# Changing a nanobody against an SCP2 domain-containing protein

The target is an SCP2 domain-containing protein from Actinomycetota.

Target sequence: MRFLSADFLSSWAHVDRPKIEDAAGIICIKIDGGPDGKLVVSIVMIDGRVVSAELGSVRGRNLELKMTYELAASLYRGEVDPAVEYMKGEIKVDGEMALWLKLLPVWRERFVSQHFMLVPGELIF

Starting nanobody, numbered sequentially rather than by an antibody scheme: QVQLVESGGGLVQAGGSLRLSCAASGITLSDSIFGWYRQAPGKERELVAGILVLIGITYYADSVKGRFTISRDNAKNTVYLQMNSLKPEDTAVYYCAATRLTYPNKKYWGQGTQVTVSS

Structure prediction before any mutation:
Amino acid sequence: MRFLSADFLSSWAHVDRPKIEDAAGIICIKIDGGPDGKLVVSIVMIDGRVVSAELGSVRGRNLELKMTYELAASLYRGEVDPAVEYMKGEIKVDGEMALWLKLLPVWRERFVSQHFMLVPGELIF
Amino acid sequence: QVQLVESGGGLVQAGGSLRLSCAASGITLSDSIFGWYRQAPGKERELVAGILVLIGITYYADSVKGRFTISRDNAKNTVYLQMNSLKPEDTAVYYCAATRLTYPNKKYWGQGTQVTVSS
């Protein structure tokens, strides 16, 4: 399946994740420069677990991220440190900073420990 | 208006030390990400150390881990780069950069300070 396709997002949402206390909200991720041009992914999260992940914008988002498709792919594959990419300005963040600052250290720890949340099967990037 | 002023560069023998300073005005350390970048002749600018002050996250490039330390003094609104065990490969112009935490994530640059490490 293709990275960030509807099928990918459905599988990715069901990946088992550790609880992150009070990490809840709607996260909108705007991704550009991919095979289909600009994408928007909307994630509903409760206690750090993804309840749903779908293509398209939703109203009422708590947090918005912007990045390139190439960066999103590199982050997914664990090739780059998310904290570094944020520090460099490659992950652009708007909205509830309290949520972002709760998620970022956990994401970095997954990168450092090489415990990635990969979907089963072959992906096309 | 945001202003970043680097100081502390110079010529030093291999194995020596330098401390770079970045004095900031118009931006508060706790509201920002600070980074030290370097650019050697013929190379692209690279991030060598970074600090997200609010939650205490630091970063070091592999080439400088264990030798360089980023730190800050909130009272002076100043960020430092302590560079120990300097190598000729560390020769570059060093830039301080500050980035706001949220969009627009505008990045501000200092004018740079030359570091030259002789063998």

All structures here are computed, so every effect on binding is a prediction, not a measurement.

## Step 1

Q: In the binder's CDR2, Tyr59 rests against target Val84. Does p.Tyr59Phe bring stronger predicted binding than the parent sequence, the best design so far?

A: No, predicted binding weakens, and no reliable pose emerges. Only a hydroxyl is removed, and the contacts do not explain its importance.

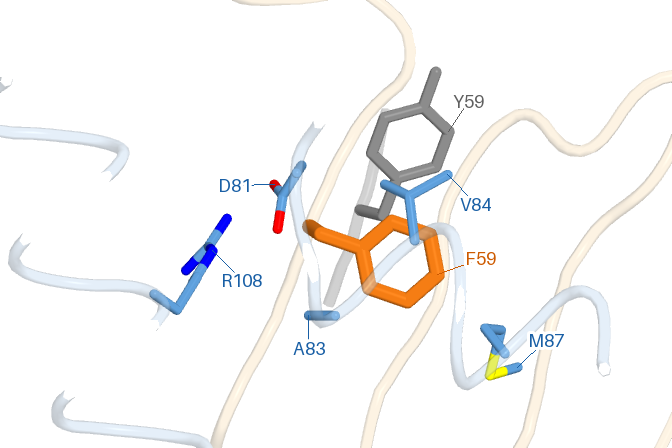
p.Tyr59Phe, with the old side chain gray, the new one orange, and target residues including Val84 and Met87 blue. In every panel, a dashed line is a polar contact in that particular model; the text counts only contacts that most of the models share.

## Step 2

Q: Binder Leu54, in CDR2, grazes target Leu101. Does predicted binding rise after p.Leu54Arg?

A: No, it falls, leaving the binder's placement uncertain. A charged arginine may be a poor neighbor for the target's hydrophobic leucine.

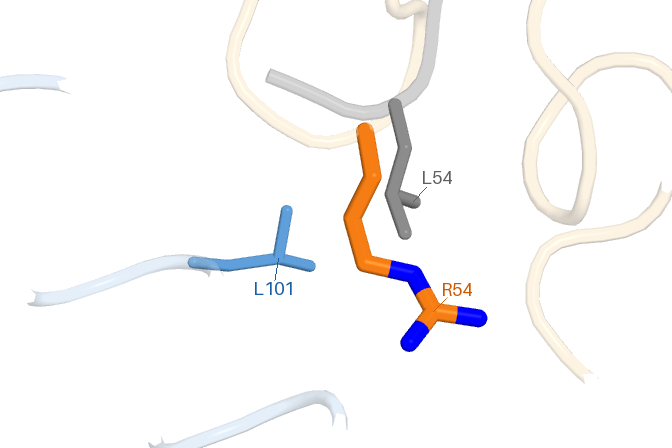
p.Leu54Arg beside target Leu101.

## Step 3

Q: Binder Thr102, in CDR3, lies against target Met97. Gain, loss or no change from p.Thr102Tyr?

A: A predicted loss, with no dependable pose. The aromatic ring may need more room than threonine occupies.

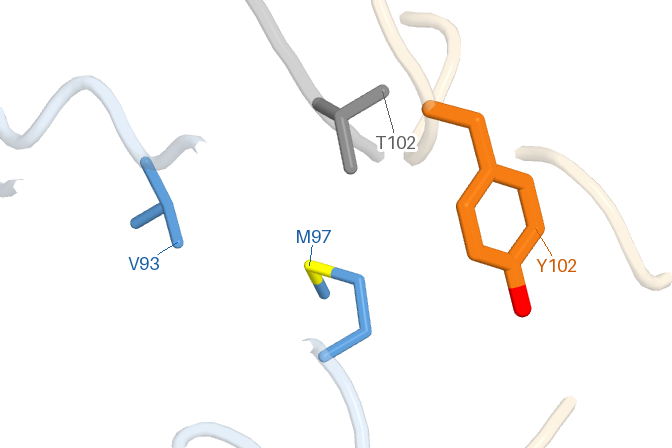
p.Thr102Tyr, overlaid on the parent sequence's pose, near target Val93 and Met97.

## Step 4

Q: Binder Ile55, in CDR2, touches target Leu101 and Pro105, while binder Thr102 meets target Met97. Do p.Ile55Asp and p.Thr102Val leave predicted binding unchanged?

A: No, it goes down sharply, and no convincing complex forms. Placing a carboxylate on a hydrophobic patch is probably costly, though neither change is tested alone.

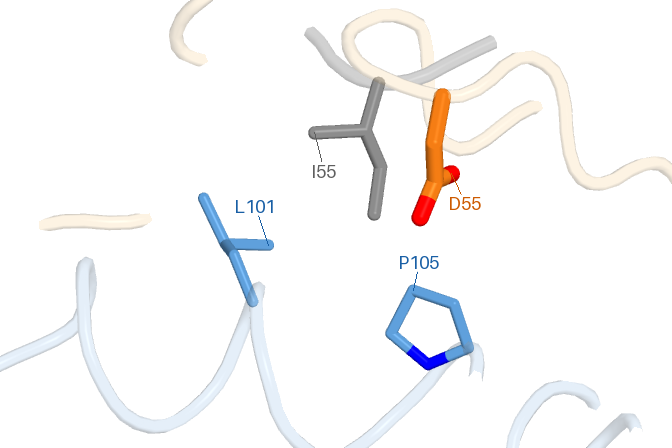
p.Ile55Asp beside target Leu101 and Pro105.

## Step 5

Q: Binder Tyr59 leans on target Val84. How does p.Tyr59Ala affect modeled affinity?

A: Modeled affinity increases, and this becomes the parent sequence. Ala59 nestles against target Ala83, Val84 and Met87, and binder Tyr37 gains a hydrogen bond to the Met87 backbone. CDR3 gives up hydrogen bonds to target Tyr86 and Val93, along with packing against Met97. A methyl group may let the binder settle differently, as neither aromatic ring allows.

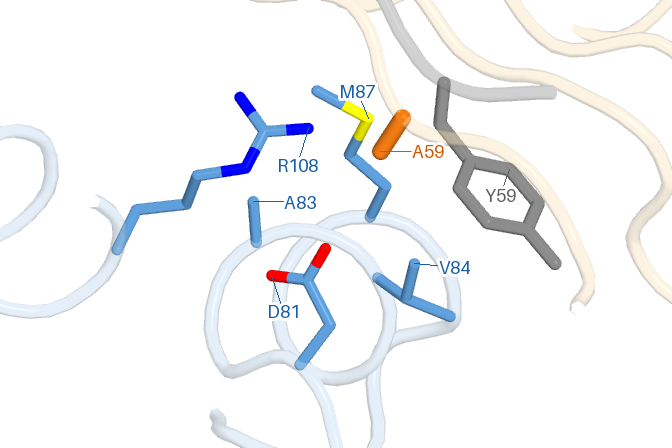
p.Tyr59Ala near target Ala83, Val84 and Met87.

## Step 6

Q: Binder Ala59 contacts target Ala83, Val84 and Met87, and Pro104 in CDR3 brushes target Val93. Is predicted binding better after p.Ala59Asn and p.Pro104Val, or not?

A: It is much worse, with no trustworthy pose. A polar amide may suit this nonpolar patch poorly, or losing proline may loosen the loop.

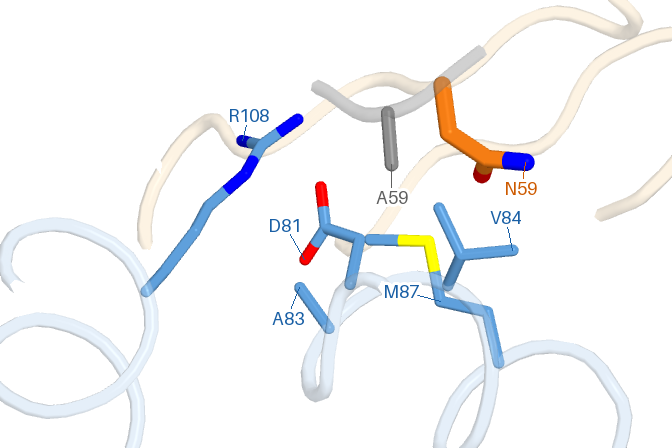
p.Ala59Asn near target Ala83, Val84 and Met87.

## Step 7

Q: In CDR2, Leu52 touches target Leu101, and the Thr58 backbone hydrogen-bonds to target Arg108. Do p.Leu52Ile and p.Thr58Tyr strengthen predicted binding?

A: Yes, stronger binding is predicted, and both join the parent sequence. Ile52 sits against target Tyr86 and Met87, while Tyr58 keeps the backbone bond. Binder Lys107 gains a hydrogen bond to the target's Met87 backbone, and binder Ala59 loses target Ala83 and Val84. Isoleucine's branching may fit this surface better, but either change could be responsible.

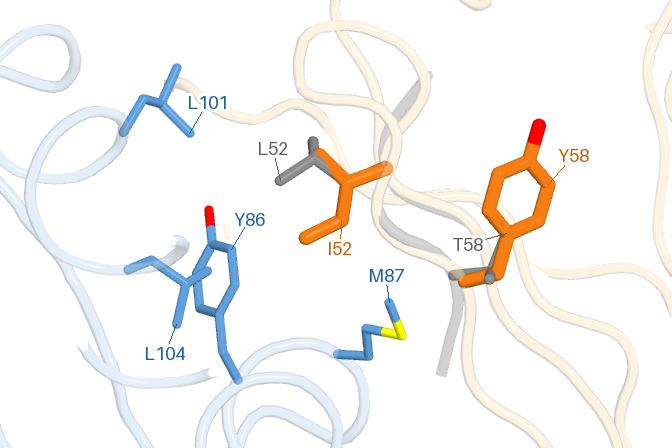
p.Leu52Ile and p.Thr58Tyr with target Tyr86, Met87, Leu101 and Leu104.

## Step 8

Q: Binder Ile52 meets target Tyr86 and Met87, and binder Pro104 skims target Val93. Gain, loss or no change from p.Ile52Val with p.Pro104Tyr?

A: A predicted loss. Val52 keeps the same partners, while Tyr104 hydrogen-bonds to the backbones of target Tyr86 and Gly89 and lies against both and Lys92. The added contacts do not explain the decline; a smaller side chain at 52 or a looser CDR3 might.

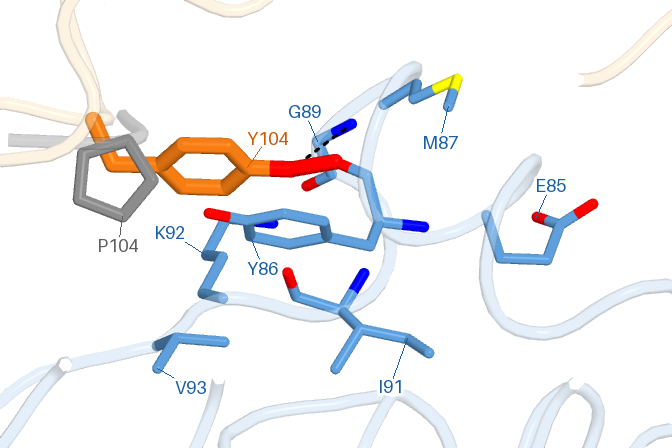
p.Pro104Tyr near target Tyr86, Gly89 and Lys92.

## Step 9

Q: Binder Ala59 now rests on target Met87, while Thr99 in CDR3 has no lasting target contact. What do p.Ala59Tyr and p.Thr99Ser do to computed affinity?

A: Computed affinity increases greatly, and both enter the parent sequence. Tyr59 covers target Val84 and Met87, while Ser99 has no steady partner. Binder Ile57, Pro104 and Asn105 pick up target Ala83, Tyr86 and Gly89, respectively. Since alanine beats tyrosine in step 5, the preference at 59 may depend on its neighbors, or serine may help indirectly by reshaping CDR3.

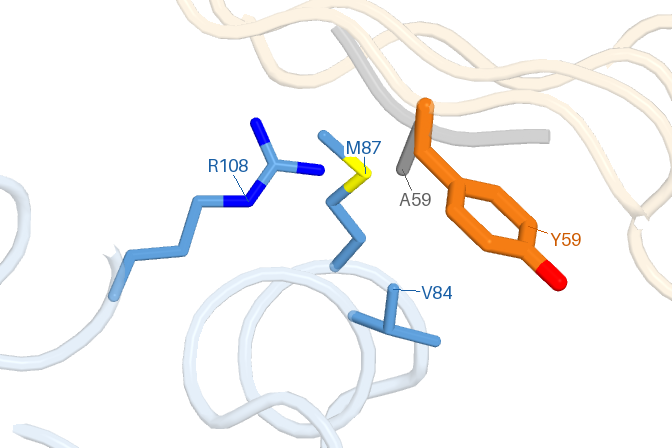
p.Ala59Tyr near target Val84, Met87 and Arg108.

## Step 10

Q: Gly50 in CDR2 just reaches target Met87, and binder Tyr59 spans target Val84 and Met87. Do p.Gly50Gln and p.Tyr59His leave predicted binding unchanged?

A: No, it drops steeply. Binder Gln50 and Pro104 contact target Met87, but His59 retains only Val84. Binder Leu47 and Lys107 lose their packing against target Lys88, and binder Asn105 loses target Lys92. Crowding around Met87 is a plausible cause, though histidine may contribute.

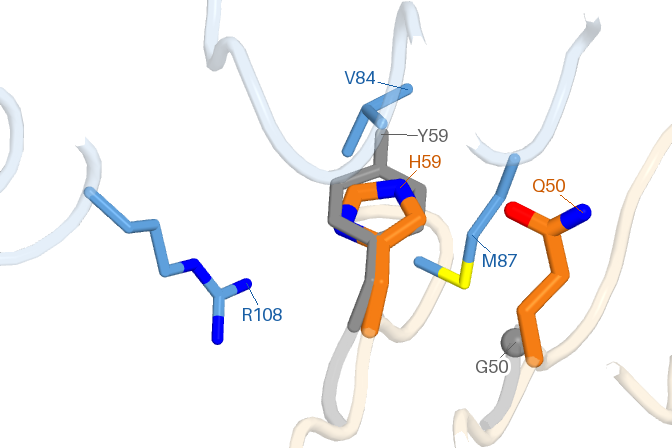
p.Tyr59His and p.Gly50Gln near target Val84, Met87 and Arg108.

## Step 11

Q: Ile57 in CDR2 touches target Ala83, Leu104 and Pro105, and binder Tyr58 bonds through its backbone to target Arg108. Is predicted binding better after p.Ile57Phe and p.Tyr58Thr, or not?

A: It is far worse. Phe57 contacts target Ala83, Met87 and Arg108, while Thr58 holds no steady contact. Binder Leu47 loses target Lys88, and binder Ile55 loses target Pro105. Threonine makes the backbone bond in the starting design, so the bulky ring may be displacing the loop.

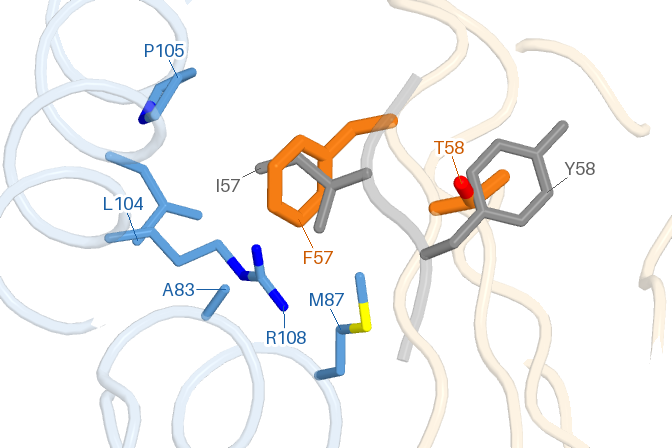
p.Ile57Phe and p.Tyr58Thr near target Ala83, Met87, Leu104, Pro105 and Arg108.

## Step 12

Q: Binder Gly50 lightly touches target Met87. Gain, loss or no change from p.Gly50Leu?

A: A large predicted loss. Leu50 presses against Met87 and the pose shifts, separating binder Leu47, Ile57 and Tyr59 from target Lys88, Ala83 and Met87, respectively. Even a hydrophobic side chain fares badly, suggesting that glycine leaves room the methionine needs.

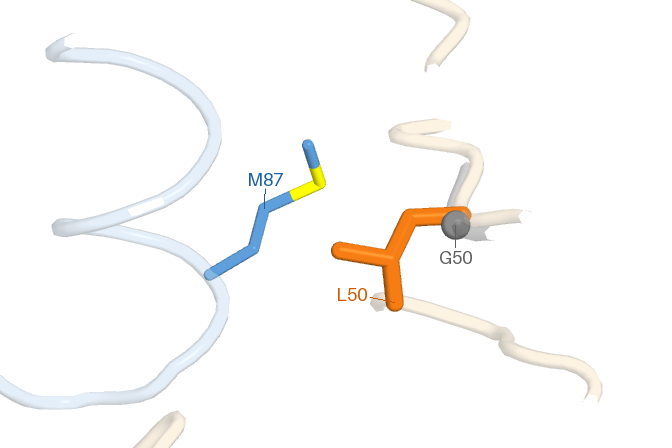
p.Gly50Leu beside target Met87.

## Step 13

Q: Binder Tyr58 hydrogen-bonds to target Arg108, and binder Tyr59 covers target Val84 and Met87. Do p.Tyr58Gly and p.Tyr59Gly bring stronger predicted binding?

A: No, predicted binding weakens. Gly58 preserves the bond, which uses only its backbone, but Gly59 merely grazes target Val84, Met87 and Arg108. Binder Ile57 and Lys107 also lose packing. Adjacent glycines probably sacrifice both surface and rigidity.

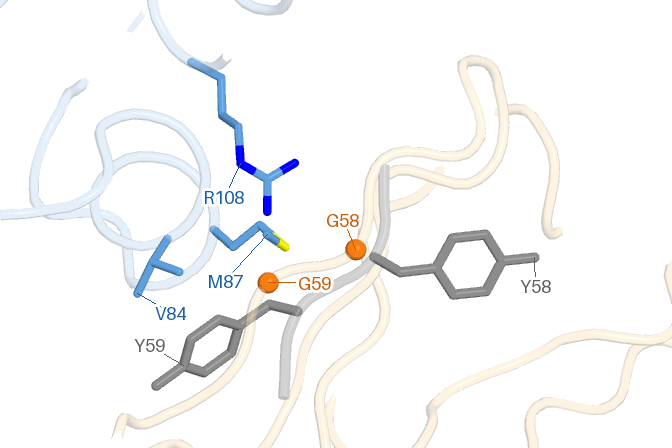
p.Tyr59Gly and p.Tyr58Gly near target Val84, Met87 and Arg108.

## Step 14

Q: Binder Gly50 brushes target Met87, and binder Ile52 lies against target Tyr86 and Met87. Does modeled binding rise after p.Gly50Asp and p.Ile52Tyr?

A: No, it falls a long way, and the pose is unresolved. Added charge and bulk beside the methionine could each be responsible.

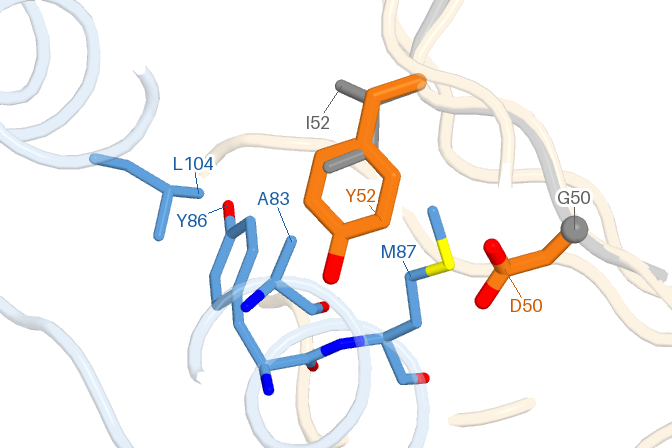
p.Ile52Tyr and p.Gly50Asp, overlaid on the parent sequence's pose, near target Tyr86 and Met87.

## Step 15

Q: Binder Gly50 skims target Met87, while binder Ile55 meets target Leu101 and Pro105. Gain, loss or no change from p.Gly50Leu with p.Ile55Met?

A: A large predicted loss, without a reliable pose. Leu50 alone is very costly in step 12, so this says little about Met55.

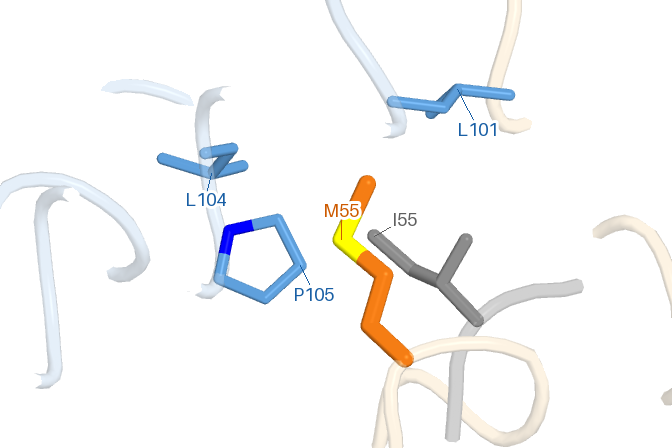
p.Ile55Met near target Leu101, Leu104 and Pro105.

## Step 16

Q: Binder Gly50 grazes target Met87, and the binder's Tyr58 backbone bonds to target Arg108. Do p.Gly50Asn and p.Tyr58His leave expected binding unchanged?

A: No, it goes down heavily, and the binder finds no clear placement. Crowding at 50 again seems likely, although histidine's share is unknown.

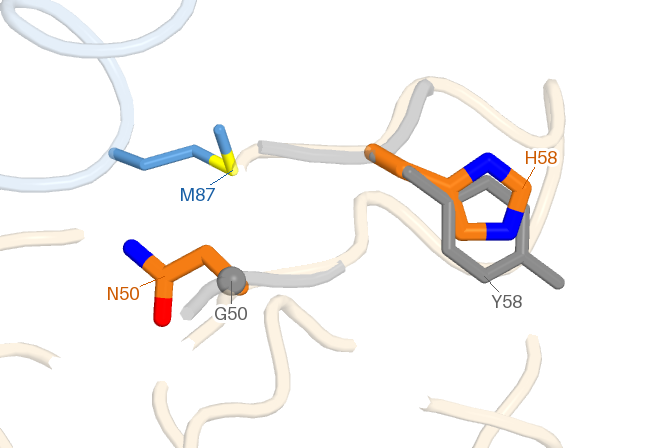
p.Tyr58His and p.Gly50Asn with target Met87.

## Step 17

Q: The binder's Leu101, in CDR3, makes a backbone hydrogen bond to target Tyr86. How does p.Leu101Met affect predicted affinity?

A: There is no discernible effect, so the parent sequence stays. Met101 keeps the bond and reaches the target's own Leu101, but binder Ile55 loses target Pro105, and binder Ile57 loses target Ala83 and Leu104. These effects may cancel.

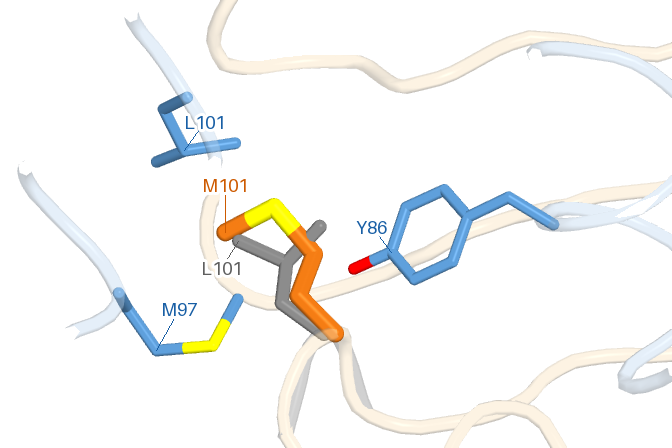
p.Leu101Met near target Tyr86, Met97 and Leu101.

## What the predictions favor

The best design comes from step 9 and is predicted to bind far better than the start. It carries p.Leu52Ile, p.Thr58Tyr and p.Thr99Ser, with Tyr59 restored.

Final sequence: QVQLVESGGGLVQAGGSLRLSCAASGITLSDSIFGWYRQAPGKERELVAGIIVLIGIYYYADSVKGRFTISRDNAKNTVYLQMNSLKPEDTAVYYCAASRLTYPNKKYWGQGTQVTVSS

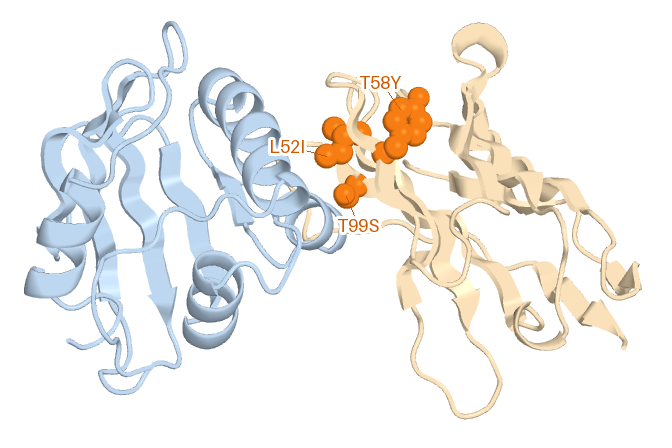
The final complex, with the target pale blue, the binder pale orange, and side chains that differ from the start as orange spheres.

The predictions favor hydrophobic packing around target Tyr86 and Met87, supplied by binder Ile33 and Ile52, with Gly50 apparently leaving space. Aliphatic binder Ile55 and Ile57 extend that surface over target Ala83, Leu101, Leu104 and Pro105, while framework Leu47 rests on target Lys88. Binder Tyr59 covers target Val84 and Met87, though alanine is preferred in the starting context.

Binder positions 58 and 101 hydrogen-bond through their backbones to target Arg108 and Tyr86, and more than one side chain supports each bond. Elsewhere in CDR3, Thr102 meets target Met97, Pro104 and Asn105 flank target Gly89, and Lys107 bonds to the target's Met87 backbone.

The predictions argue most consistently against replacing binder Gly50. They also disfavor arginine at 54, tyrosine at 102 and, in the starting context, phenylalanine at 59. Paired changes warn more tentatively against charge at 55, aromatic rings at 52 or 57, and replacing Pro104.